# Side-chain replacements in a minibinder against a DUF6593 protein

The site considered here, on a DUF6593 domain-containing protein from Atheliaceae, posed a problem of mixed chemistry. A largely nonpolar helical surface lay among loops bearing aromatic, aliphatic, polar and charged side chains. A binder had to cover the hydrophobic surface without depriving nearby polar groups of water or another partner.

Target sequence: MPSLSITLENYLPWATKYLDSQGYVLYETRTDIQDGANHTVIQNDRDETIATLHWRDVLPDEIKLKGETKYQSIHGWLHKSHIPLNYDVKVKDDAGRGYIWKGNAPGLLLQLHTAEDDSTPIATFHGSVFLPREDGKDPHQPPARSLATLELTERAQEVRDFVITSFVVLEKGRQITHGVDAMRQTGAVVNASEKTNHPSARKPQSTSD

Starting minibinder, 66 residues: GAEEKAQFLATKFVEVWRERNPDLTAEDLRSLGEAFHDKAKPDVEYSTFTAALDEAIAEHNRRDGR

Backbone model:
């Protein structure tokens, strides 16, 4: 069966073009901040908005799918498992057919299955990797990297807009969780139980001494 | 002060993300920082953080010759 390989032009799934193997733009995601509200618009290759995501500070994040008049909670659309170490996310397409994204955590292989077949994925994400730097190369140049790809079987192509939309939400979450964890390892971000050891307990580095 | 906390956080943010992803542009870092603030909810006001982030990105670019 023919597959479709979709390449992400840029690292950020919420601010990139999604290209076919010939470089044709299949989708574009754009993210903008207005009045403290962060919005992602997903457009297809006919400049139609297939989804709008509303990333909210205090309230739950929301999504409005093409053809809907109201936002809904992302948690009401993407149902994460409450079982520890189970990274399954259940979701339905606009025809009510069930799917499971597996591997919704940093470092795991993100794969989409139909609800009926949890052994053979219909879509697989391959993250970007940096290639080894040759000895003697200028250390100020970024290393070469492969671009990330999303591989779709014919079955996933039948619901391509749905696959892309759910992927954007999940991969954004995975990347930000990974980055937050990295910031916590440096001590720059402190949880509530560690407030007595936060940066304000140290001398400020902004003094002229 | 709130500005000093924001400067510290933004500087570390740019360092952490560019160490891991050296080809991130200023625009990428701004978008990541906005998403980071939403998720991590640090004890720094959003607009104070984003102002510090823009400064930290500019300083990091100057240091790297970008």
């Amino acid at each position: 069966m023919p597959s479709l390989s979709i390449t992400l032009e840029n690292y950020l799934p919420w601010a990139t073009k999604y290209l076919d193997s010939q470089g044709y733009v299949l989708y574009e995601t754009r993210t903008d901040i207005q009045d403290g509200a962060n919005h992602t618009v997903i457009q297809n290759d006919r400049d139609e908005t297939i989804a709008t995501l509303h990333w909210r500070d205090v309230l739950p994040d929301e999504i409005k799918l093409k053809g809907e008049t109201k936002y809904q909670s992302i948690h009401g659309w993407l149902h994460k498992s409450h079982i520890p170490l189970n990274y399954d996310v259940k979701v339905k397409d606009d025809a009510g057919r069930g799917y499971i994204w597996k591997g919704n955590a940093p470092g795991l292989l993100l794969q989409l299955h139909t609800a009926e077949d949890d052994s053979t994925p219909i879509a697989t994400f391959h993250g970007s990797v940096f290639l080894p730097r040759e000895d003697g190369k200028d250390p100020h140049q970024p290393p070469a990297r492969s671009l990330a790809t999303l591989e779709l079987t014919e079955r996933a192509q039948e619901v391509r807009d749905f696959v892309i939309t759910s992927f954007v939400v999940l991969e954004k979450g995975r990347q930000i969780t990974h980055g937050v964890d990295a910031m916590r390892q440096t001590g720059a971000v402190v949880n509530a139980s560690e407030k007595t050891n936060h940066p304000s307990a140290r001398k400020p580095q902004s003094t002229s001494d | 002060g709130a500005e000093e906390k924001a400067q510290f956080l933004a500087t570390k943010f740019v360092e952490v993300w560019r160490e891991r992803n050296p080809d991130l542009t200023a625009e990428d870092l701004r978008s990541l920082g906005e998403a980071f603030h939403d998720k991590a909810k640090p004890d720094v006001e959003y607009s104070t953080f984003t102002a510090a982030l823009d400064e930290a990105i500019a300083e990091h670019n100057r240091r790297d010759g970008r």

All structures and outcomes described here were computed, and none was measured in an experiment.

In the starting model, the binder's first helix lay against target residues from H178 to A188, and the following loop met target Y11, F130 and R145. Its second helix covered target L12, W14, I176 and V180. Each variant was made from the best design so far, the incumbent, and compared with it.

## 1. L9W

The replacement L9W was predicted to weaken binding greatly. Binder L9, in the first helix, had rested against target A188, whereas the tryptophan variant could not be placed reliably on the target. An indole ring may have been too large for the space that leucine occupied. The starting design remained the incumbent.

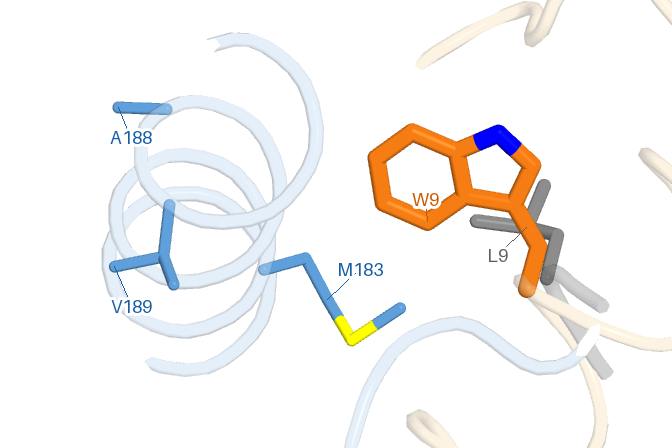
Binder L9W, with the old side chain in gray, the new one in orange and target M183, A188 and V189 in blue. Each close-up shows one of several predicted models, with close polar atoms joined by dashes; the text follows the consensus of the predictions, so the two can differ.

## 2. L9G and P22V

Together, L9G and P22V came out far behind in the prediction and were discarded. Binder L9 had contacted target A188, and P22, in the loop after the first helix, had met target F130. The variant gave no dependable structure of the complex. Glycine removes a side chain and tends to destabilize helices, while losing proline frees a loop's backbone, so either change could have been responsible.

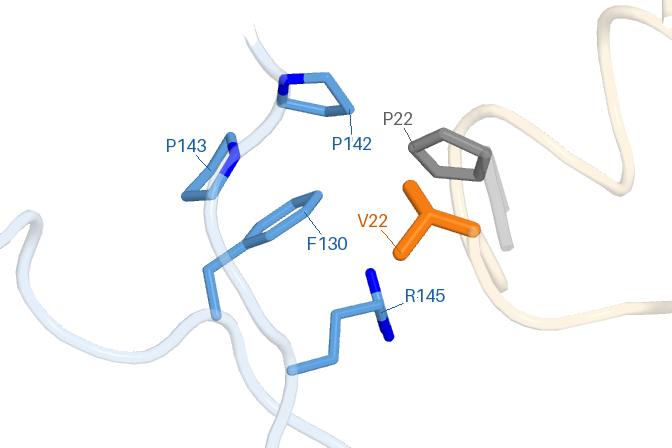
Binder P22V with target F130, P142, P143 and R145.

## 3. K12N and A40W

The calculation strongly disfavored K12N combined with A40W, and neither was kept. Binder K12 had lain against target A188, and A40, at the end of the second helix, against target V180. The new contacts were uncertain. Asparagine lacks lysine's long aliphatic stem, and tryptophan could have crowded a contact suited to a methyl group, but the two effects were not separable.

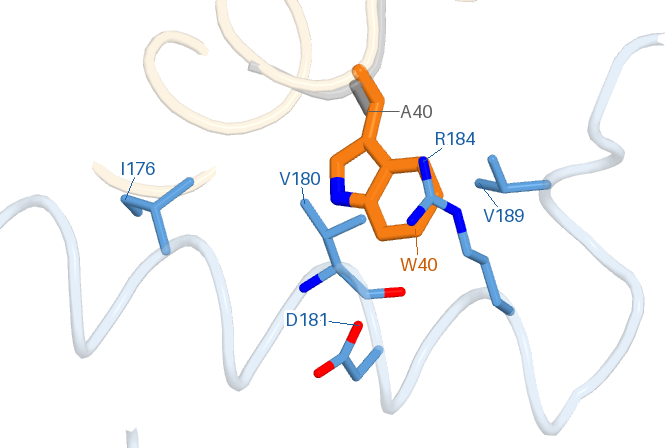
Binder A40W laid onto the incumbent's pose, with target I176, V180, D181, R184 and V189.

## 4. F8M

With F8M, the modelled interaction became weaker, so phenylalanine stayed. Binder F8 was another first-helix neighbor of target A188, and the variant had no well-defined position on the target. Since methionine is also hydrophobic, the result suggested that the ring's shape or rigidity mattered.

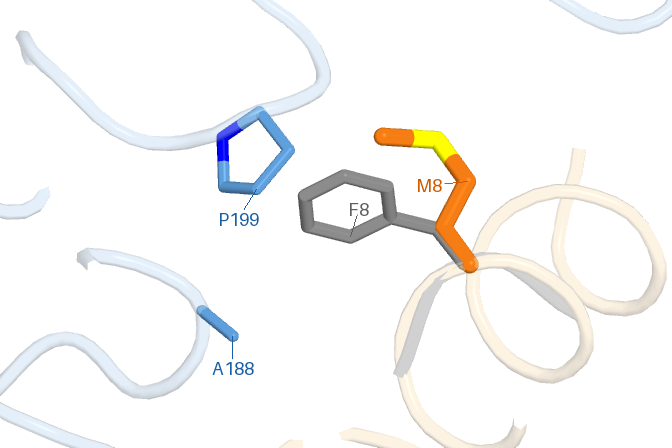
Binder F8M superimposed on the incumbent's pose, with target A188 and P199.

## 5. W17M

W17M was expected to reduce affinity and was not retained. Binder W17, in the first helix, had lain over target G179, but no trustworthy contacts emerged for methionine. A glycine leaves a hollow on a helix surface, which a broad indole plausibly covered better than a narrow, flexible chain.

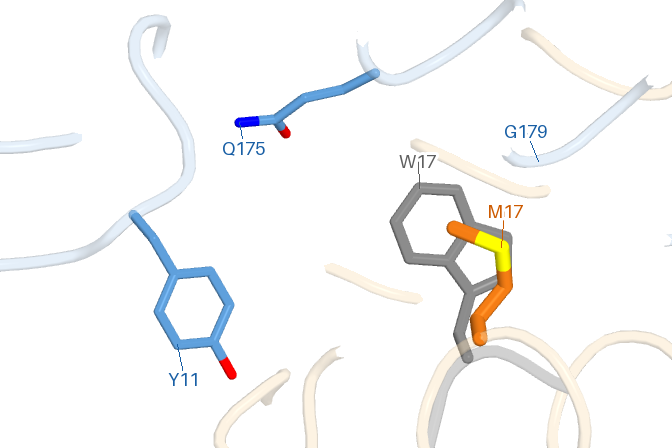
Binder W17M with target Y11, Q175 and G179.

## 6. R20E and A35D

Pairing R20E with A35D was predicted to weaken binding severely, and the incumbent stood. Binder R20, in the first helix, had hydrogen-bonded to target H178 and touched A182, while binder A35, in the second, had sat against target I176. The variant's placement was unresolved. Burying aspartate against isoleucine would be costly, although this comparison alone could not distinguish that cost from the charge reversal at position 20.

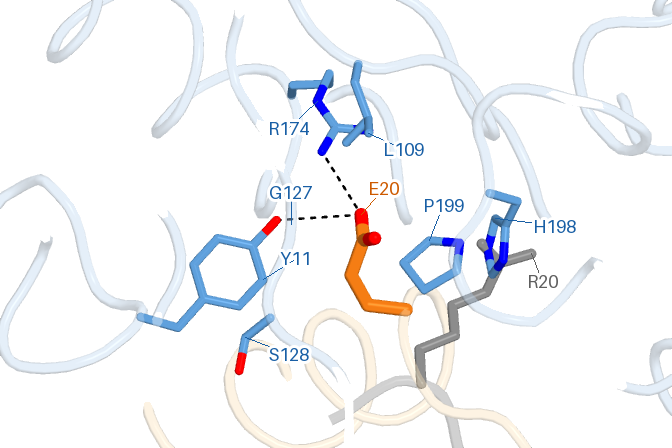
Binder R20E with target residues including Y11, L109, R174 and H198.

## 7. K12Y

K12Y fell far behind in the prediction and was set aside. Binder K12 had contacted target A188, and with tyrosine there the model found no convincing arrangement. This single replacement showed that the position was sensitive in its own right, perhaps because a rigid ring could not follow the path of a flexible lysine, or because the charge was useful.

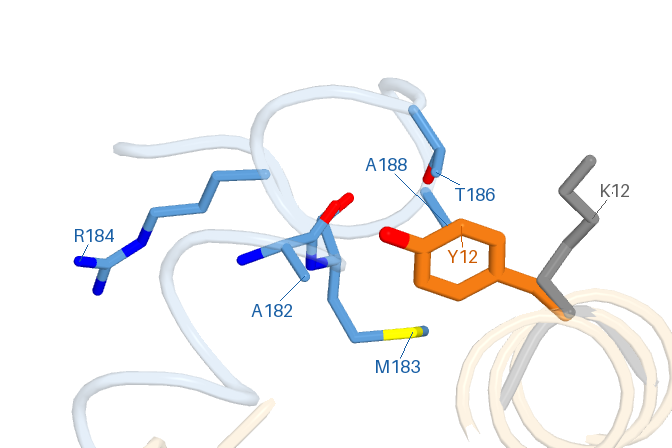
Binder K12Y laid onto the incumbent's pose, with target A182, M183, R184, T186 and A188.

## 8. R20E and T50E

R20E together with T50E was predicted to strengthen binding greatly, and this variant became the incumbent. Binder E20 hydrogen-bonded to target H178, as arginine had, but now packed against that histidine instead of A182 and made a backbone hydrogen bond with target R145. The binder shifted on the target, and its D23 lost a salt bridge to target R145. Position 50, in the binder's third helix, made no persistent target contact before or after.

Glutamate may have suited the neighborhood of a histidine and an arginine better than another positive charge did, but an indirect contribution from T50E could not be excluded. Because R20E was tolerated here, A35D became the likelier cause of the loss in variant 6.

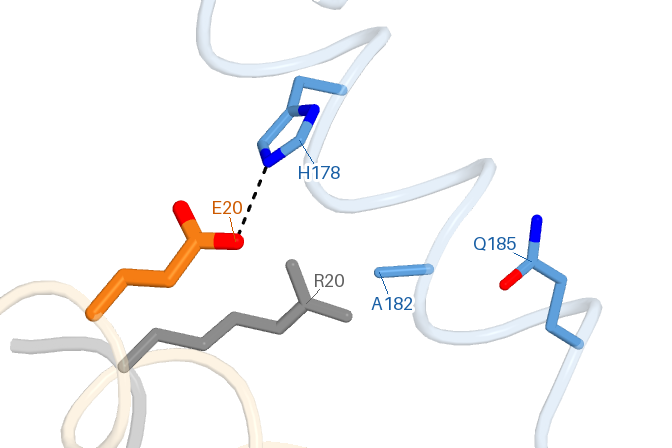
Binder R20E with target H178, A182 and Q185.

## 9. K39I

The modelled interaction became much weaker with K39I, which was dropped. In the incumbent, binder K39 in the second helix spanned target I176 and V180, whereas isoleucine reached only I176. The binder also moved, bringing its D38 near the like charge of target D61. Lysine's long methylene chain apparently served this nonpolar patch better than a shorter, branched hydrocarbon.

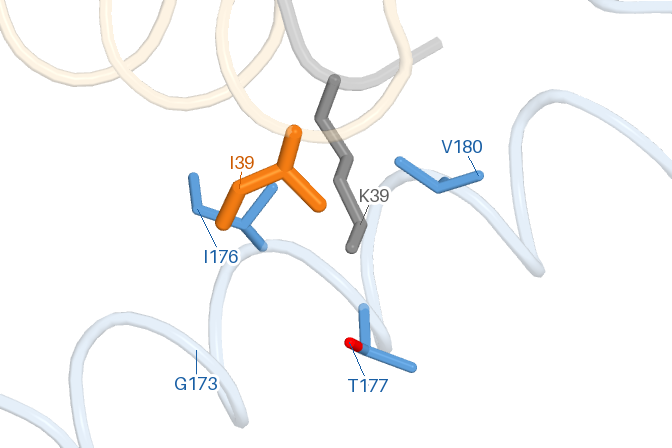
Binder K39I with target G173, I176, T177 and V180.

## 10. E34K

E34K was strongly favored by the calculation and was carried forward. Binder E34, in the second helix, had only grazed target N38, while lysine lay against both I33 and N38 of the target. One turn along the helix, binder D38 gained a hydrogen bond to target N38. The longer side chain probably engaged this target loop more fully, and it may also have steadied D38 by removing a repulsion within the helix.

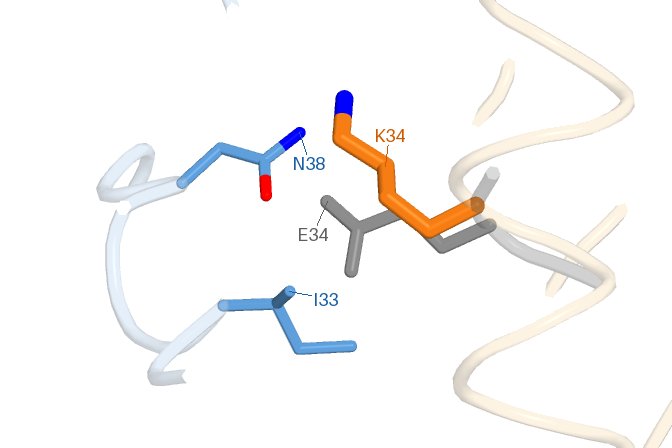
Binder E34K with target I33 and N38.

## 11. N21D

N21D came out behind in the prediction, and asparagine was retained. In the binder's loop, N21 had touched target Y11 and hydrogen-bonded to target R145. Aspartate stayed in contact with both but lost the hydrogen bond. An opposite charge beside arginine seemingly did not compensate for a well-oriented neutral amide.

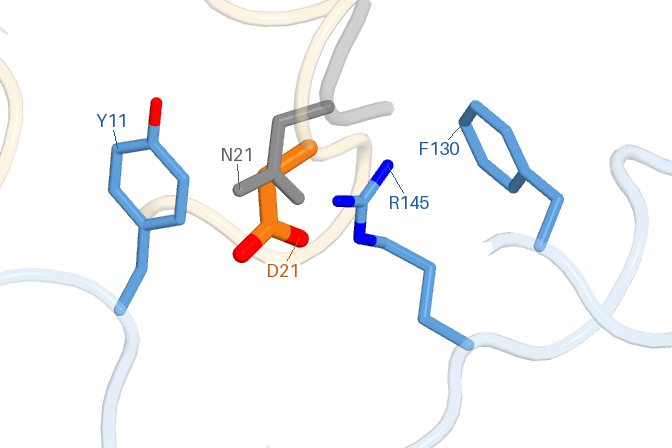
Binder N21D with target Y11, F130 and R145.

## 12. P22L

The replacement P22L was expected to lower affinity and was rejected. Binder P22 had rested on target F130, whereas leucine met target P142 instead. A new hydrogen bond between binder D28 and target N10 did not offset the change. Proline packs well against aromatic rings and restrains the backbone, and either property may have helped this loop.

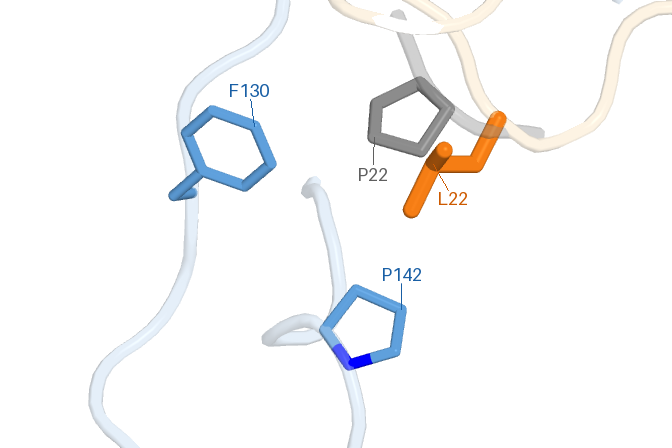
Binder P22L with target F130 and P142.

## 13. L32V

The calculation disfavored L32V, leaving the incumbent unchanged. In the binder's second helix, both leucine and valine contacted target L12 and W14. Elsewhere, binder L24 gained contact with target L12, binder D43 lost contact with target A192 and K195, and binder K5 moved away from the like charge of K195. These mixed changes did not clearly explain the result, although the shorter valine may have filled the site less well.

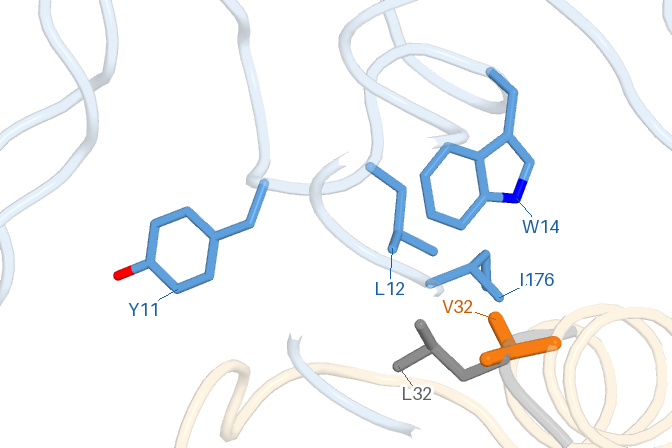
Binder L32V with target Y11, L12, W14 and I176.

## 14. S31L

S31L was expected to enhance affinity and joined the incumbent. Binder S31, in the second helix, had hydrogen-bonded to target W14. Leucine gave up that bond and nestled among target L12, T31 and I33. Binder L9 lost contact with target V189, binder K41 lost a backbone hydrogen bond with target A192, and binder K5 no longer lay near target K195. The added nonpolar burial plausibly outweighed the lost interactions.

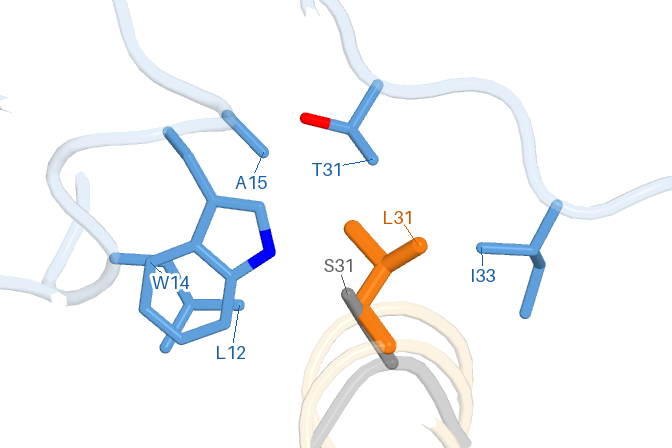
Binder S31L with target L12, W14, A15, T31 and I33.

## 15. P22Y and D28I

Combining P22Y with D28I made the modelled interaction far weaker, and both were abandoned. Binder P22 now lay among target F130, P142 and R145, and binder D28, in the second helix, touched target L12. No reliable geometry was obtained for the variant. The result agreed with the earlier cost of replacing P22, but D28I was never examined alone and could have contributed.

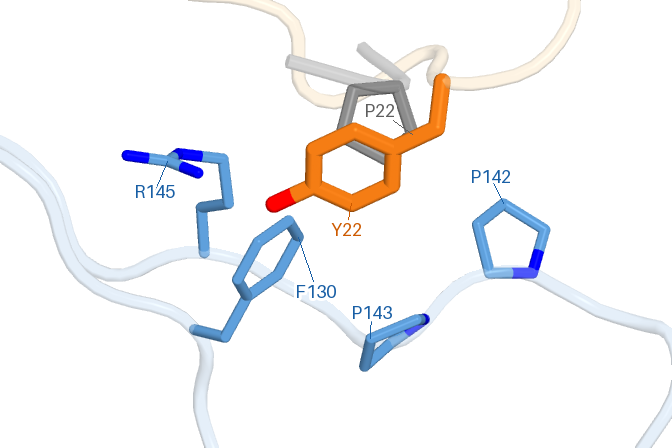
Binder P22Y superimposed on the incumbent's pose, with target F130, P142, P143 and R145.

## 16. L31G

L31G was predicted to weaken binding sharply, so leucine stayed. Binder L31 had contacted target L12, T31 and I33, whereas glycine made no lasting contact. Binder K34 lost its packing against target N38, binder D38 lost its hydrogen bond to the same residue, and binder P22 parted from target P142. Together with the serine comparison, this suggested that position 31 benefited from hydrophobic bulk, and glycine may also have loosened the helix.

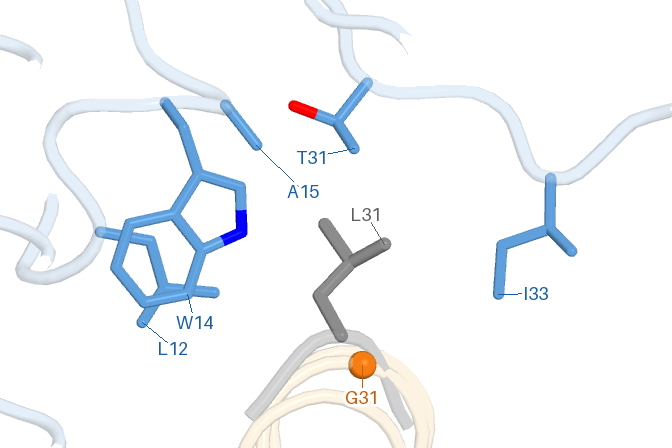
Binder L31G with target L12, W14, A15, T31 and I33.

## 17. K12F and K41Y

K12F with K41Y was heavily disfavored by the calculation and was not adopted. Binder K12 had touched target A188, while binder K41, just beyond the second helix, had formed a salt bridge with target D57 and a hydrogen bond to its backbone. The variant could not be positioned with confidence. Tyrosine cannot form that salt bridge, and phenylalanine at position 12 recalled K12Y, so both replacements were plausible causes.

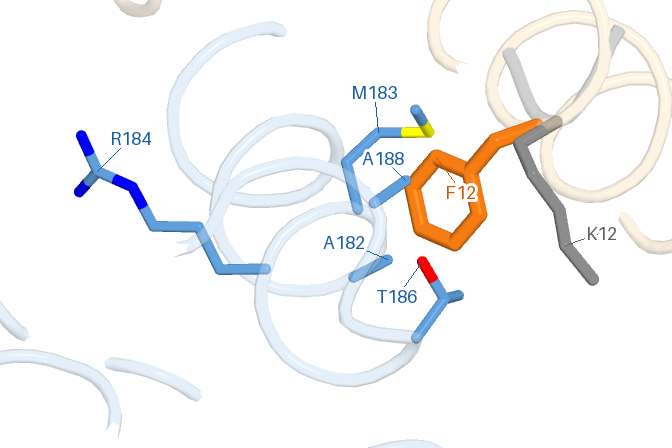
Binder K12F laid onto the incumbent's pose, with target A182, M183, R184, T186 and A188.

## The final design and the preferences of the site

The best design was variant 14, which carried R20E, S31L, E34K and T50E. It came out far ahead of the start in the prediction, with a confidently modelled interface.

Final sequence: GAEEKAQFLATKFVEVWREENPDLTAEDLRLLGKAFHDKAKPDVEYSTFEAALDEAIAEHNRRDGR

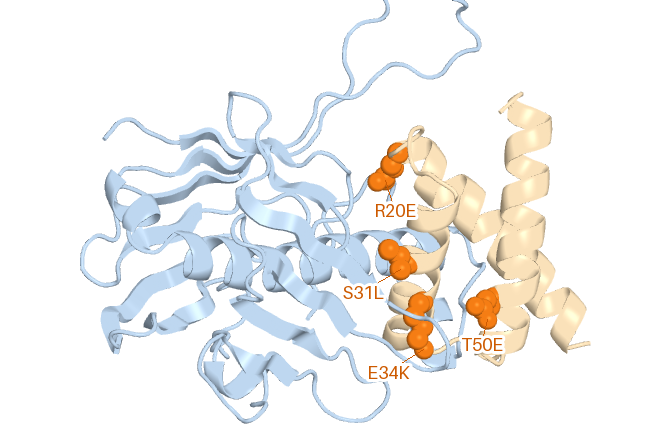
The final complex, with the target in pale blue, the binder in pale orange and the side chains that differ from the start as orange spheres.

In the binder's first helix, the predictions favored retaining F8, L9 and K12 around target A188, and the broad ring of W17 over target I176 and G179. Glutamate at binder position 20, beside target H178 and R145, was favored in combination with T50E, although their separate contributions remained unknown. In the adjoining loop, the preference was for a neutral amide at 21 and for proline at 22, against target F130.

Along the second helix, the calculation favored leucines at 31 and 32 on the hydrophobic patch around target L12, and long lysine side chains at 34, by target I33 and N38, and at 39, across target I176 and V180. Binder alanines 35 and 40 and the K41 salt bridge to target D57 also appeared worth preserving, though the evidence came only from paired replacements. Binder F13, V16 and F36 covered target M183 but were never varied.

The predictions argued against aromatic rings at binder positions 9 and 12, methionine in place of the rings at 8 and 17, shorter branched residues at 32 and 39, glycine at 31 and, less certainly, a charge at 35. Overall, they favored side chains whose length and shape matched the local surface, and greater hydrophobicity alone was a poor guide.